# Nanobody design against an ArpU family transcriptional regulator

The target, an ArpU family transcriptional regulator from Bacillus: MEQLAFFPEIDDKTQKRIEKEVIKVLKEYRALKIRMENQQENKLEGISLFPEIRDTRKISDMKFKQIDKALTYCLDENESEIIKKKYLSNKRLKDEVIYEEIGLYKNAYYAKKRTALRSIATSLGMI

The starting nanobody (both chains are numbered sequentially): DVQLVESGGGLVQPGGSLRLSCAASGFTINDYNMGWFRQAPGKEREFIGAIIAGSDRTYYAISERGRFTISRDNSKNTLYLQMNSLRPEDTAVYYCAATQYGIHFLESPRMYAYWGQGTLVTVSS

In silico complex, binder last:
Amino acid sequence: MEQLAFFPEIDDKTQKRIEKEVIKVLKEYRALKIRMENQQENKLEGISLFPEIRDTRKISDMKFKQIDKALTYCLDENESEIIKKKYLSNKRLKDEVIYEEIGLYKNAYYAKKRTALRSIATSLGMI
Amino acid sequence: DVQLVESGGGLVQPGGSLRLSCAASGFTINDYNMGWFRQAPGKEREFIGAIIAGSDRTYYAISERGRFTISRDNSKNTLYLQMNSLRPEDTAVYYCAATQYGIHFLESPRMYAYWGQGTLVTVSS
Repeated sequence: MEQLAFFPEIDDKTQKRIEKEVIKVLKEYRALKIRMENQQENKLEGISLFPEIRDTRKISDMKFKQIDKALTYCLDENESEIIKKKYLSNKRLKDEVIYEEIGLYKNAYYAKKRTALRSIATSLGMI
Repeated sequence: DVQLVESGGGLVQPGGSLRLSCAASGFTINDYNMGWFRQAPGKEREFIGAIIAGSDRTYYAISERGRFTISRDNSKNTLYLQMNSLRPEDTAVYYCAATQYGIHFLESPRMYAYWGQGTLVTVSS
């Protein structure tokens, strides 16, 4: 099901705002992903390495799960690879490096990236 | 009581094919992202690929694209791995596993909640 077909046209200024806010969400997800990986490792070792200054676990878990579901179900394979390489990796790869690695032409790459960010925004109720 | 049981392993000659099965009980496999892993002697457990809960979408390790195919039969609650063009370096114990974490965790064995006991595949002349 393509959710983008259900929404009215968005002007360029609003589209840029949507993309900027989704990128913030992806940066947060990157931190939450590391947090989940560390929590799992500490659980297996039976240890607690750092004090819990605030108990945000319920909200963080809900936010993580919603973003993780969006990334898993709302994107095609190329869109998923673009988001992974551009926004979720430790290295800040240039767009040109990414579309050459994936094997997409330049115009197709940018169309896929725009569509991916908008799909994430829609699935999270941001628009 | 959750259980995953792999079967279909055995001895096969190079260039041959083999189909592995993973029968699940105690849960519905279509509710989980289901992965295949393998572990050769002295090596770390290696991700092969996964099939996504509630869909036919599959993700494969780049090195395995083209030779291996993952499928699911929901009526039998069974996961499959079809392996073609087998090579001696494919010799390993093969495992199926289940996770509820999304596509960016599929390659991480520690994030899988349920594991089978494994089935041995030996590729040798």

Every structure and binding effect here is a computed prediction, presumably reasonable but never measured.

## CDR2 near target T72 and Y73

Design 1. With I52V and A53V in the binder, predicted binding comes out weaker than for the starting nanobody, which remains the current lead. Binder I52 rests against target Y73, and the backbone of binder A53 hydrogen-bonds to the same tyrosine. Valine shortens the first side chain and adds a branch to the second, so either could spoil the fit. The variant cannot be placed reliably, leaving its contacts unknown.

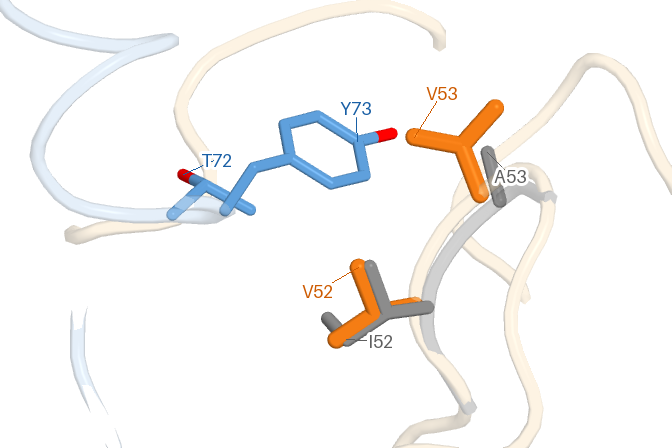
I52V and A53V laid onto the earlier pose beside target T72 and Y73, with old side chains gray, new ones orange and target residues blue. Only one of the repeated predictions is pictured each time, with dashes for its possible hydrogen bonds; a bond that most other predictions lack is treated as absent in the text.

Design 2. Binding by the G54R variant is predicted to far surpass that of the current lead, and the substitution is carried forward. Neither glycine nor arginine holds a steady contact with the target here, so contacts do not explain the gain. Replacing glycine might restrain the loop, but that is only a guess.

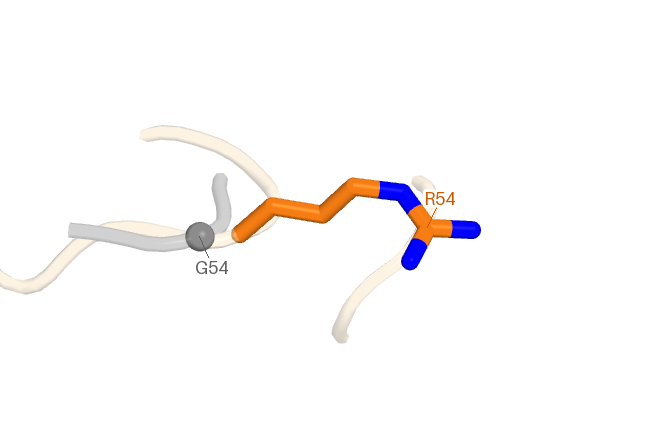
G54R, with no target residue close enough to be drawn.

## Binder position 104 and the pocket around target L71

Design 3. Against the target, the H104Q form is expected to perform worse than the current lead. Histidine sits against target K33, L71, K84 and L88. Glutamine keeps target K33 and L88, adds Y29 and hydrogen-bonds through its backbone to K33, but leaves L71 and K84. Elsewhere, binder R57 bonds to the backbone of target T72, while binder Y59 and E107 make polar contacts with target K84. These additions do not compensate, suggesting that a flat ring suits this largely nonpolar pocket better than a flexible amide.

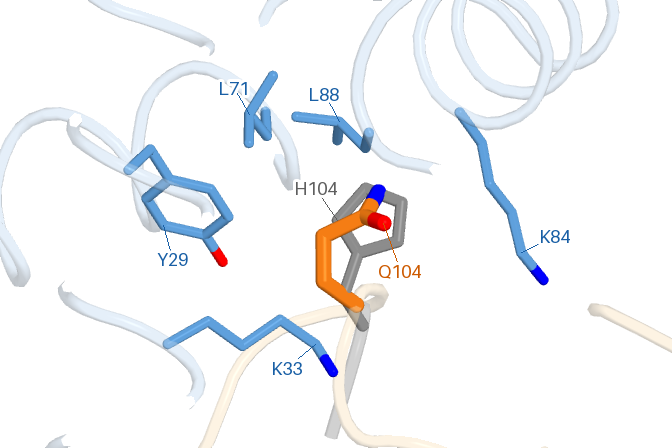
H104Q among target Y29, K33, L71, K84 and L88.

Design 4. Take the variant with I52F and H104Y: it is predicted to bind better, and it becomes the current lead. Binder position 52 shifts its contact from target Y73 to T72. The new tyrosine keeps target L71, K84 and L88, trades K33 for Y29, and hydrogen-bonds to the backbone of target S80. Binder R57 also gains a bond to the backbone of target T72, and binder Y101 reaches target M36. Tyrosine plausibly fills the pocket with its ring while anchoring its hydroxyl, although neither substitution is tested alone.

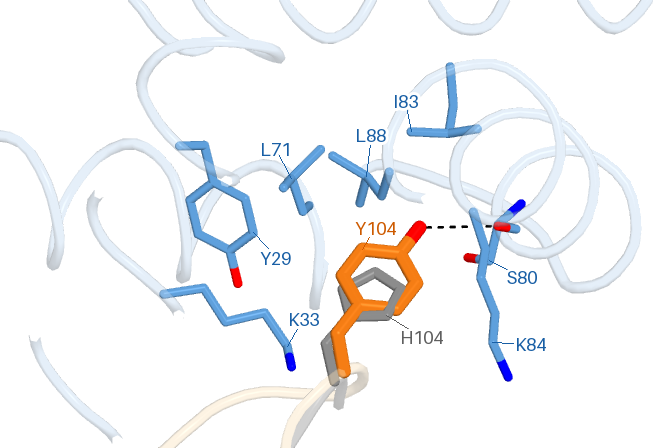
H104Y with target Y29, K33, L71, S80, K84 and L88.

Design 5. When F52T and Y104D are modeled, the complex is greatly destabilized, and no dependable arrangement emerges. The binder gives up both the ring against target T72 and the ring among target Y29, L71, K84 and L88. Aspartate is short and costly to bury beside leucines, a likely problem even with a lysine nearby, though threonine may contribute too.

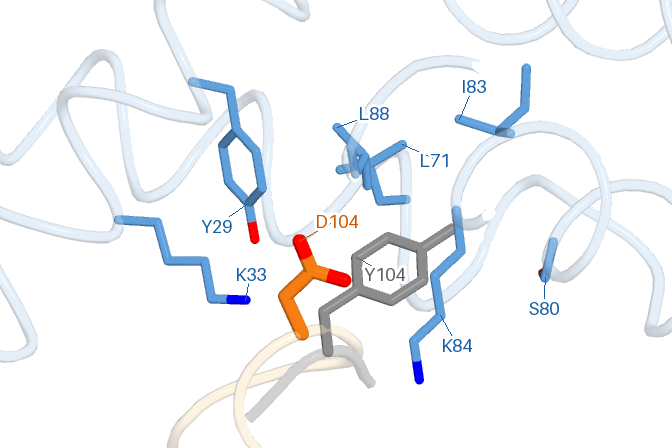
Y104D with target Y29, L71, S80, K84 and L88.

## The CDR3 stretch along target F64, D68 and T72

Design 6. With Y59V and F105R, computed binding comes out much weaker than for the current lead. Binder F105 lies against target K33, E37 and F64, while binder Y59 only grazes target E81 and K84. The variant docks differently: its V59 meets target E41 and L44, and the backbone of its R105 bonds to target Q40. A charged arginine is probably a poor replacement for a ring that rests on another ring and on the carbon stems of polar side chains.

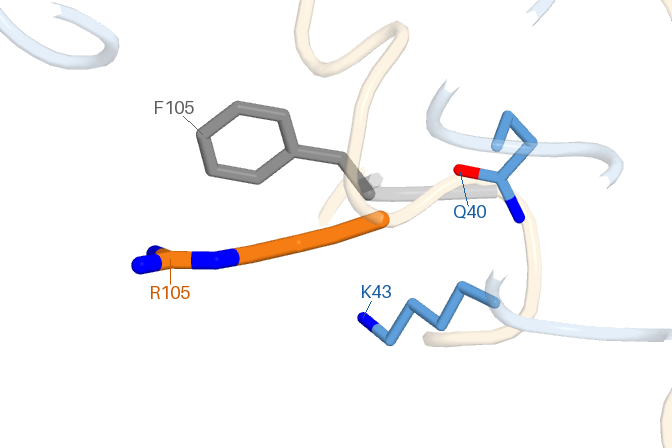
F105R near target Q40 and K43, with the old binder laid onto the new pose.

Design 7. Predicted binding by the variant with G102Y and R110Q trails far behind that of the current lead. Both original residues hydrogen-bond through their backbones, binder G102 to target D68 and binder R110 to target Q40. The variant has no trustworthy placement. Glycine lets a backbone approach a surface closely, so a bulky tyrosine could hold the loop away, but the two effects cannot be separated.

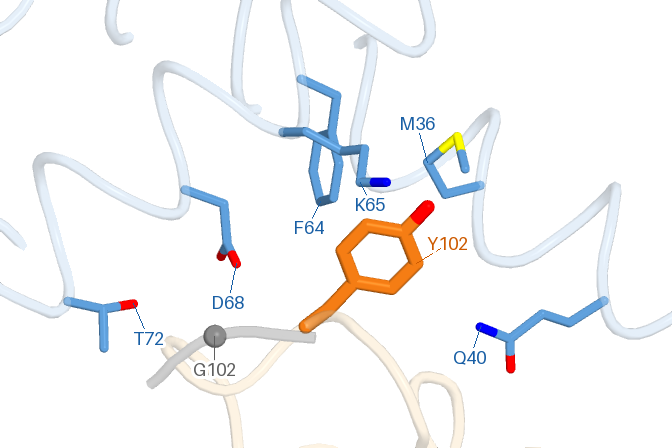
G102Y with target M36, Q40, F64, K65, D68 and T72.

Design 8. Against the target, the form with I103Y and Y104V performs far worse than the current lead in the prediction. Binder I103 normally touches target T72 and bonds to it through the backbone, next to where binder Y104 fills the pocket. Where the variant sits is uncertain. Moving the aromatic ring one position earlier may crowd target T72 while leaving a valine too short to reach target S80.

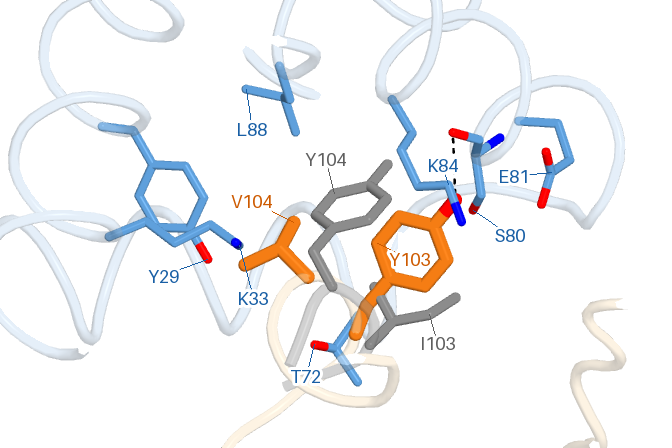
I103Y and Y104V with target Y29, K33, T72, S80, K84 and L88.

## Binder positions 110 and 111 on the helix bearing target Q40

Design 9. The M111L variant is predicted to bind the target much worse. Methionine lies against target E37 and Q40, whereas leucine only brushes target M36, E37 and Q40. Binder F105 also loses its contact with target E37. Because this substitution comes alone, it shows that hydrophobicity is not enough here. The slender, flexible methionine probably follows the helix surface in a way that branched leucine cannot.

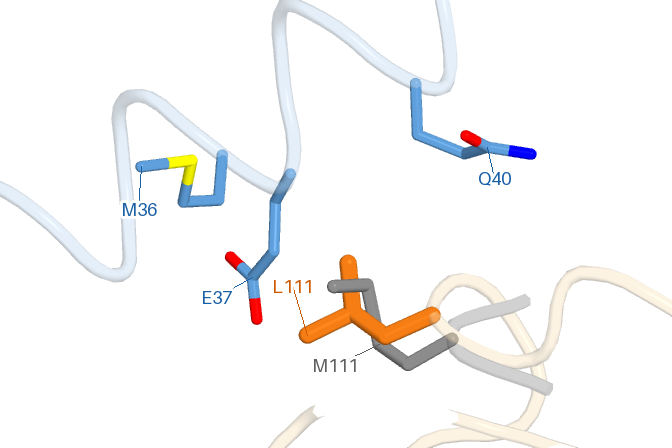
M111L beside target M36, E37 and Q40.

Design 10. When R110S and M111L are modeled together, the complex is strongly destabilized relative to the current lead. The backbone bond from binder position 110 to target Q40 disappears, and serine merely skims target Q40 and L44. Leucine keeps target Q40 but not E37. Binder Y59 gains a hydrogen bond to target K84, while binder A53 loses its bond to target Y73. Since M111L is already costly alone, the serine's share is unclear.

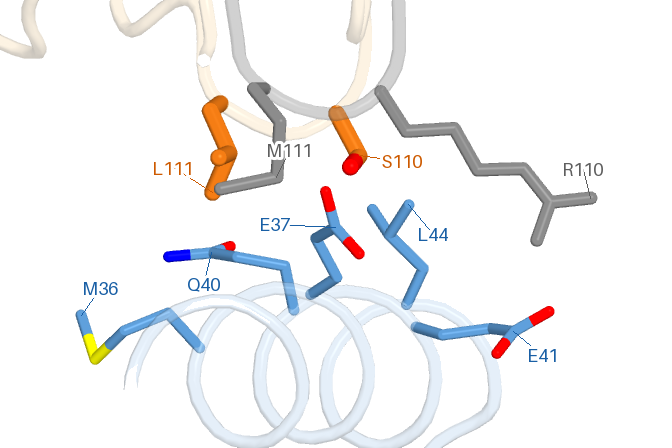
R110S and M111L with target M36, E37, Q40, E41 and L44.

Design 11. With Y104F and M111H, predicted binding comes out far weaker than for the current lead. Phenylalanine stays in the pocket but loses target Y29 and, lacking a hydroxyl, the hydrogen bond to target S80. Histidine hardly reaches target E37 and leaves Q40. Binder R110 exchanges its backbone bond to target Q40 for a salt bridge with target E37, from which binder F105 separates. The new charge pair apparently cannot offset a looser fit at both sites.

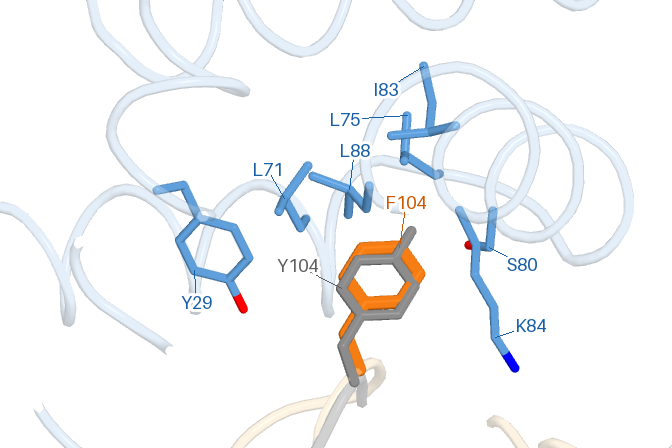
Y104F with target Y29, L71, L75, S80, K84 and L88.

## The rim of the interface

Design 12. Binding by the variant with R54G and S55G is predicted to resemble that of the current lead, so neither substitution is kept. Neither position has a lasting target contact before or after, although binder A53 loses its bond to target Y73. Undoing G54R might be expected to erase its large gain. That it does not suggests that the arginine's value depends on the surrounding sequence, and it weakens the simple idea of loop stiffening.

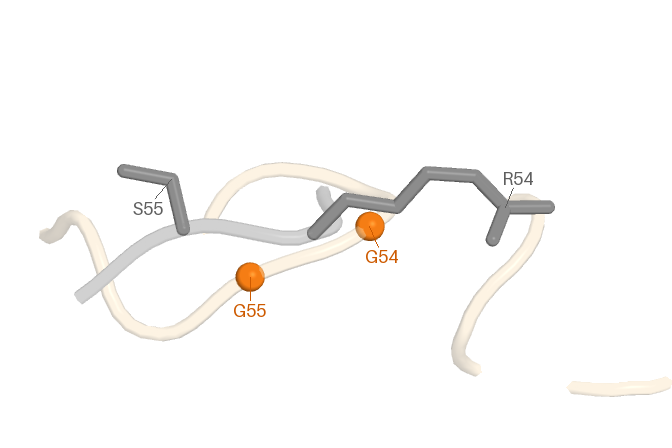
R54G and S55G, with no target residue near enough to be drawn.

Design 13. Against the target, the Y59V form is expected to perform on a par with the current lead, and it is not carried forward. The tyrosine's glancing contact with target E81 and K84 disappears, as does the contact between binder Y101 and target M36. This tolerance points to F105R as the likely cause of the large loss in design 6.

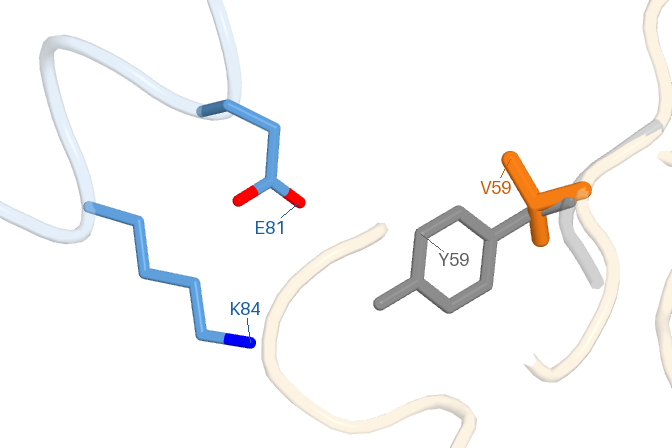
Y59V near target E81 and K84.

Design 14. Now take F52I with P109G: this variant is predicted to bind better and becomes the current lead. The restored isoleucine moves the contact at binder position 52 from target T72 back to Y73. Binder R57 releases the backbone of target T72 and instead rests on target D76, bonding to its backbone. Binder position 109 makes no regular contact as either proline or glycine, though glycine might let CDR3 settle more comfortably. Either substitution could account for the gain.

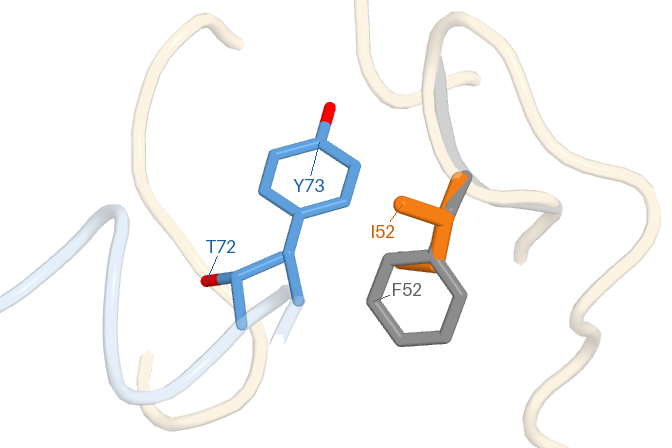
F52I beside target T72 and Y73.

## The center of CDR3 and its surroundings

Design 15. When S55G and Y104F are modeled, the complex is destabilized. Binder position 55 still has no steady partner, but binder A53 loses its bond to target Y73. Phenylalanine retains target L71, K84 and L88 while giving up Y29 and the hydrogen bond to target S80. The same pocket contacts vanish in design 11, which supports a role for the hydroxyl, although Y104F has a companion substitution both times.

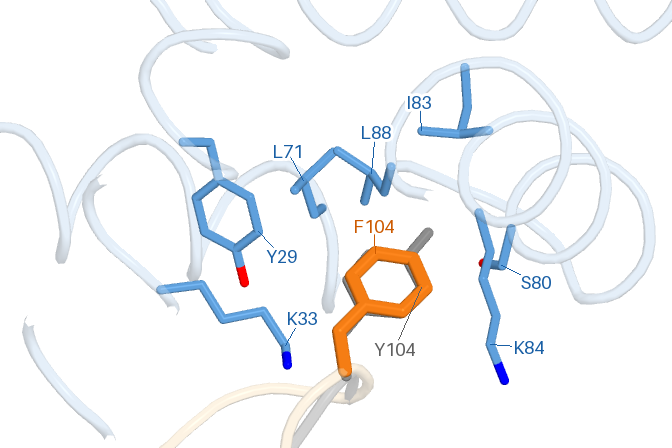
Y104F among target Y29, K33, L71, S80, K84 and L88.

Design 16. With Y101M and G102L, computed binding comes out far weaker than for the current lead. Binder Y101 normally covers target M36 and F64, beside the backbone bond from binder G102 to target D68. The variant finds no convincing position. Methionine removes a broad aromatic face, and leucine adds bulk where room may be scarce.

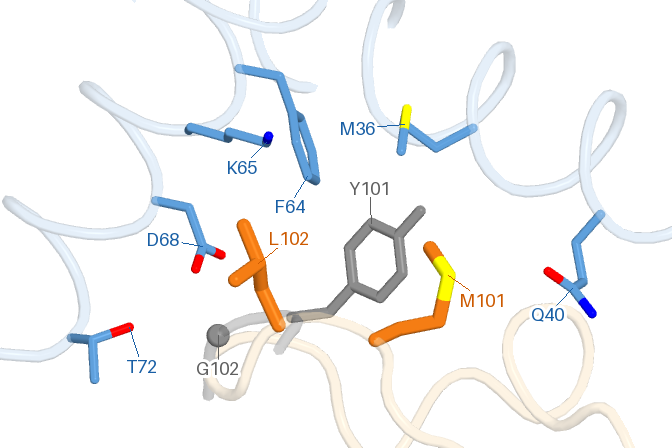
Y101M and G102L with target M36, Q40, F64, K65, D68 and T72.

Design 17. Predicted binding by the variant with G102M and S108T falls far short of that of the current lead. Its placement is too uncertain to assign contacts. In the lead, binder S108 only brushes target E37, whereas binder G102 bonds to target D68. Suspicion therefore falls mainly on the methionine, which may be too large despite its flexibility.

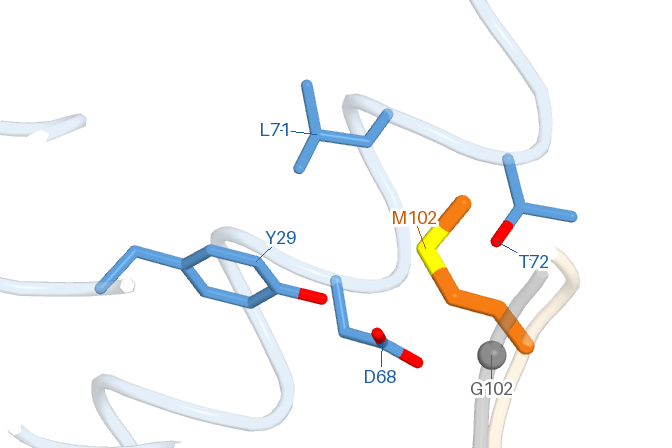
G102M with target Y29, D68, L71 and T72.

Design 18. Against the target, the form with G102I and R110K is predicted to perform far worse than the current lead, again without a reliable arrangement. In the lead, binder R110 bonds through its backbone to target Q40, forms a salt bridge with target E41 and leans on target L44. Lysine preserves the charge with less reach, while isoleucine puts a branch beside the backbone that bonds to target D68. Every replacement of binder G102 accompanies a large loss, suggesting a need for glycine, although none is tested alone.

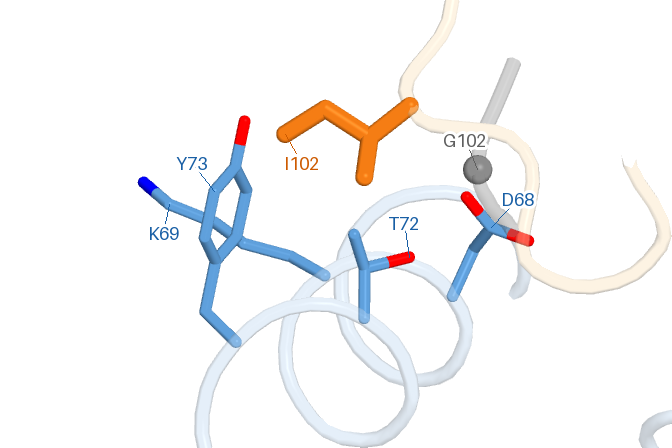
G102I with target D68, K69, T72 and Y73.

## The whole interface

The best design overall is design 14, which carries G54R, H104Y and P109G. It is predicted to bind far better than the starting nanobody, with a confidently modeled interface.

Its sequence: DVQLVESGGGLVQPGGSLRLSCAASGFTINDYNMGWFRQAPGKEREFIGAIIARSDRTYYAISERGRFTISRDNSKNTLYLQMNSLRPEDTAVYYCAATQYGIYFLESGRMYAYWGQGTLVTVSS

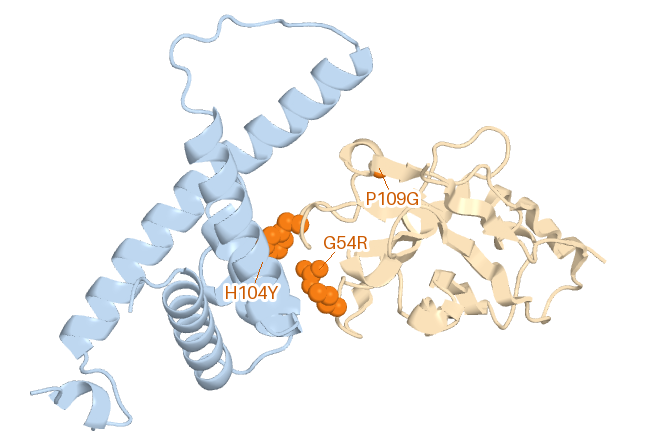
The final complex, with the target pale blue, the binder pale orange and the substitutions G54R, H104Y and P109G as orange spheres.

The predictions favor a binder whose CDR3 lays aromatic side chains against the target's helices. Binder Y101 covers target M36 and F64, and binder F105 rests on target K33, E37 and F64. At binder position 104 they favor tyrosine, with its ring among target Y29, L71, K84 and L88 and its hydroxyl at the backbone of target S80. Between these rings, binder G102 and I103 supply backbone bonds to target D68 and T72. Farther along, flexible binder M111 fits against target M36, E37 and Q40, and the long, positive binder R110 engages target Q40, E41 and L44.

In CDR2, the favored arrangement gathers binder I52, A53 and R54 around target Y73, with R54 hydrogen-bonding to it in the final model, while binder R57 bonds to target L75, D76 and S80. Binder position 59 tolerates valine, and glycine is carried at position 109 without any steady contact.

The predictions argue against adding a bulky side chain at binder position 102, placing small or nonaromatic polar residues at 104, putting arginine at 105, or replacing the methionine at 111, even with leucine. New polar contacts elsewhere are not expected to make up for a poorer fit at these positions.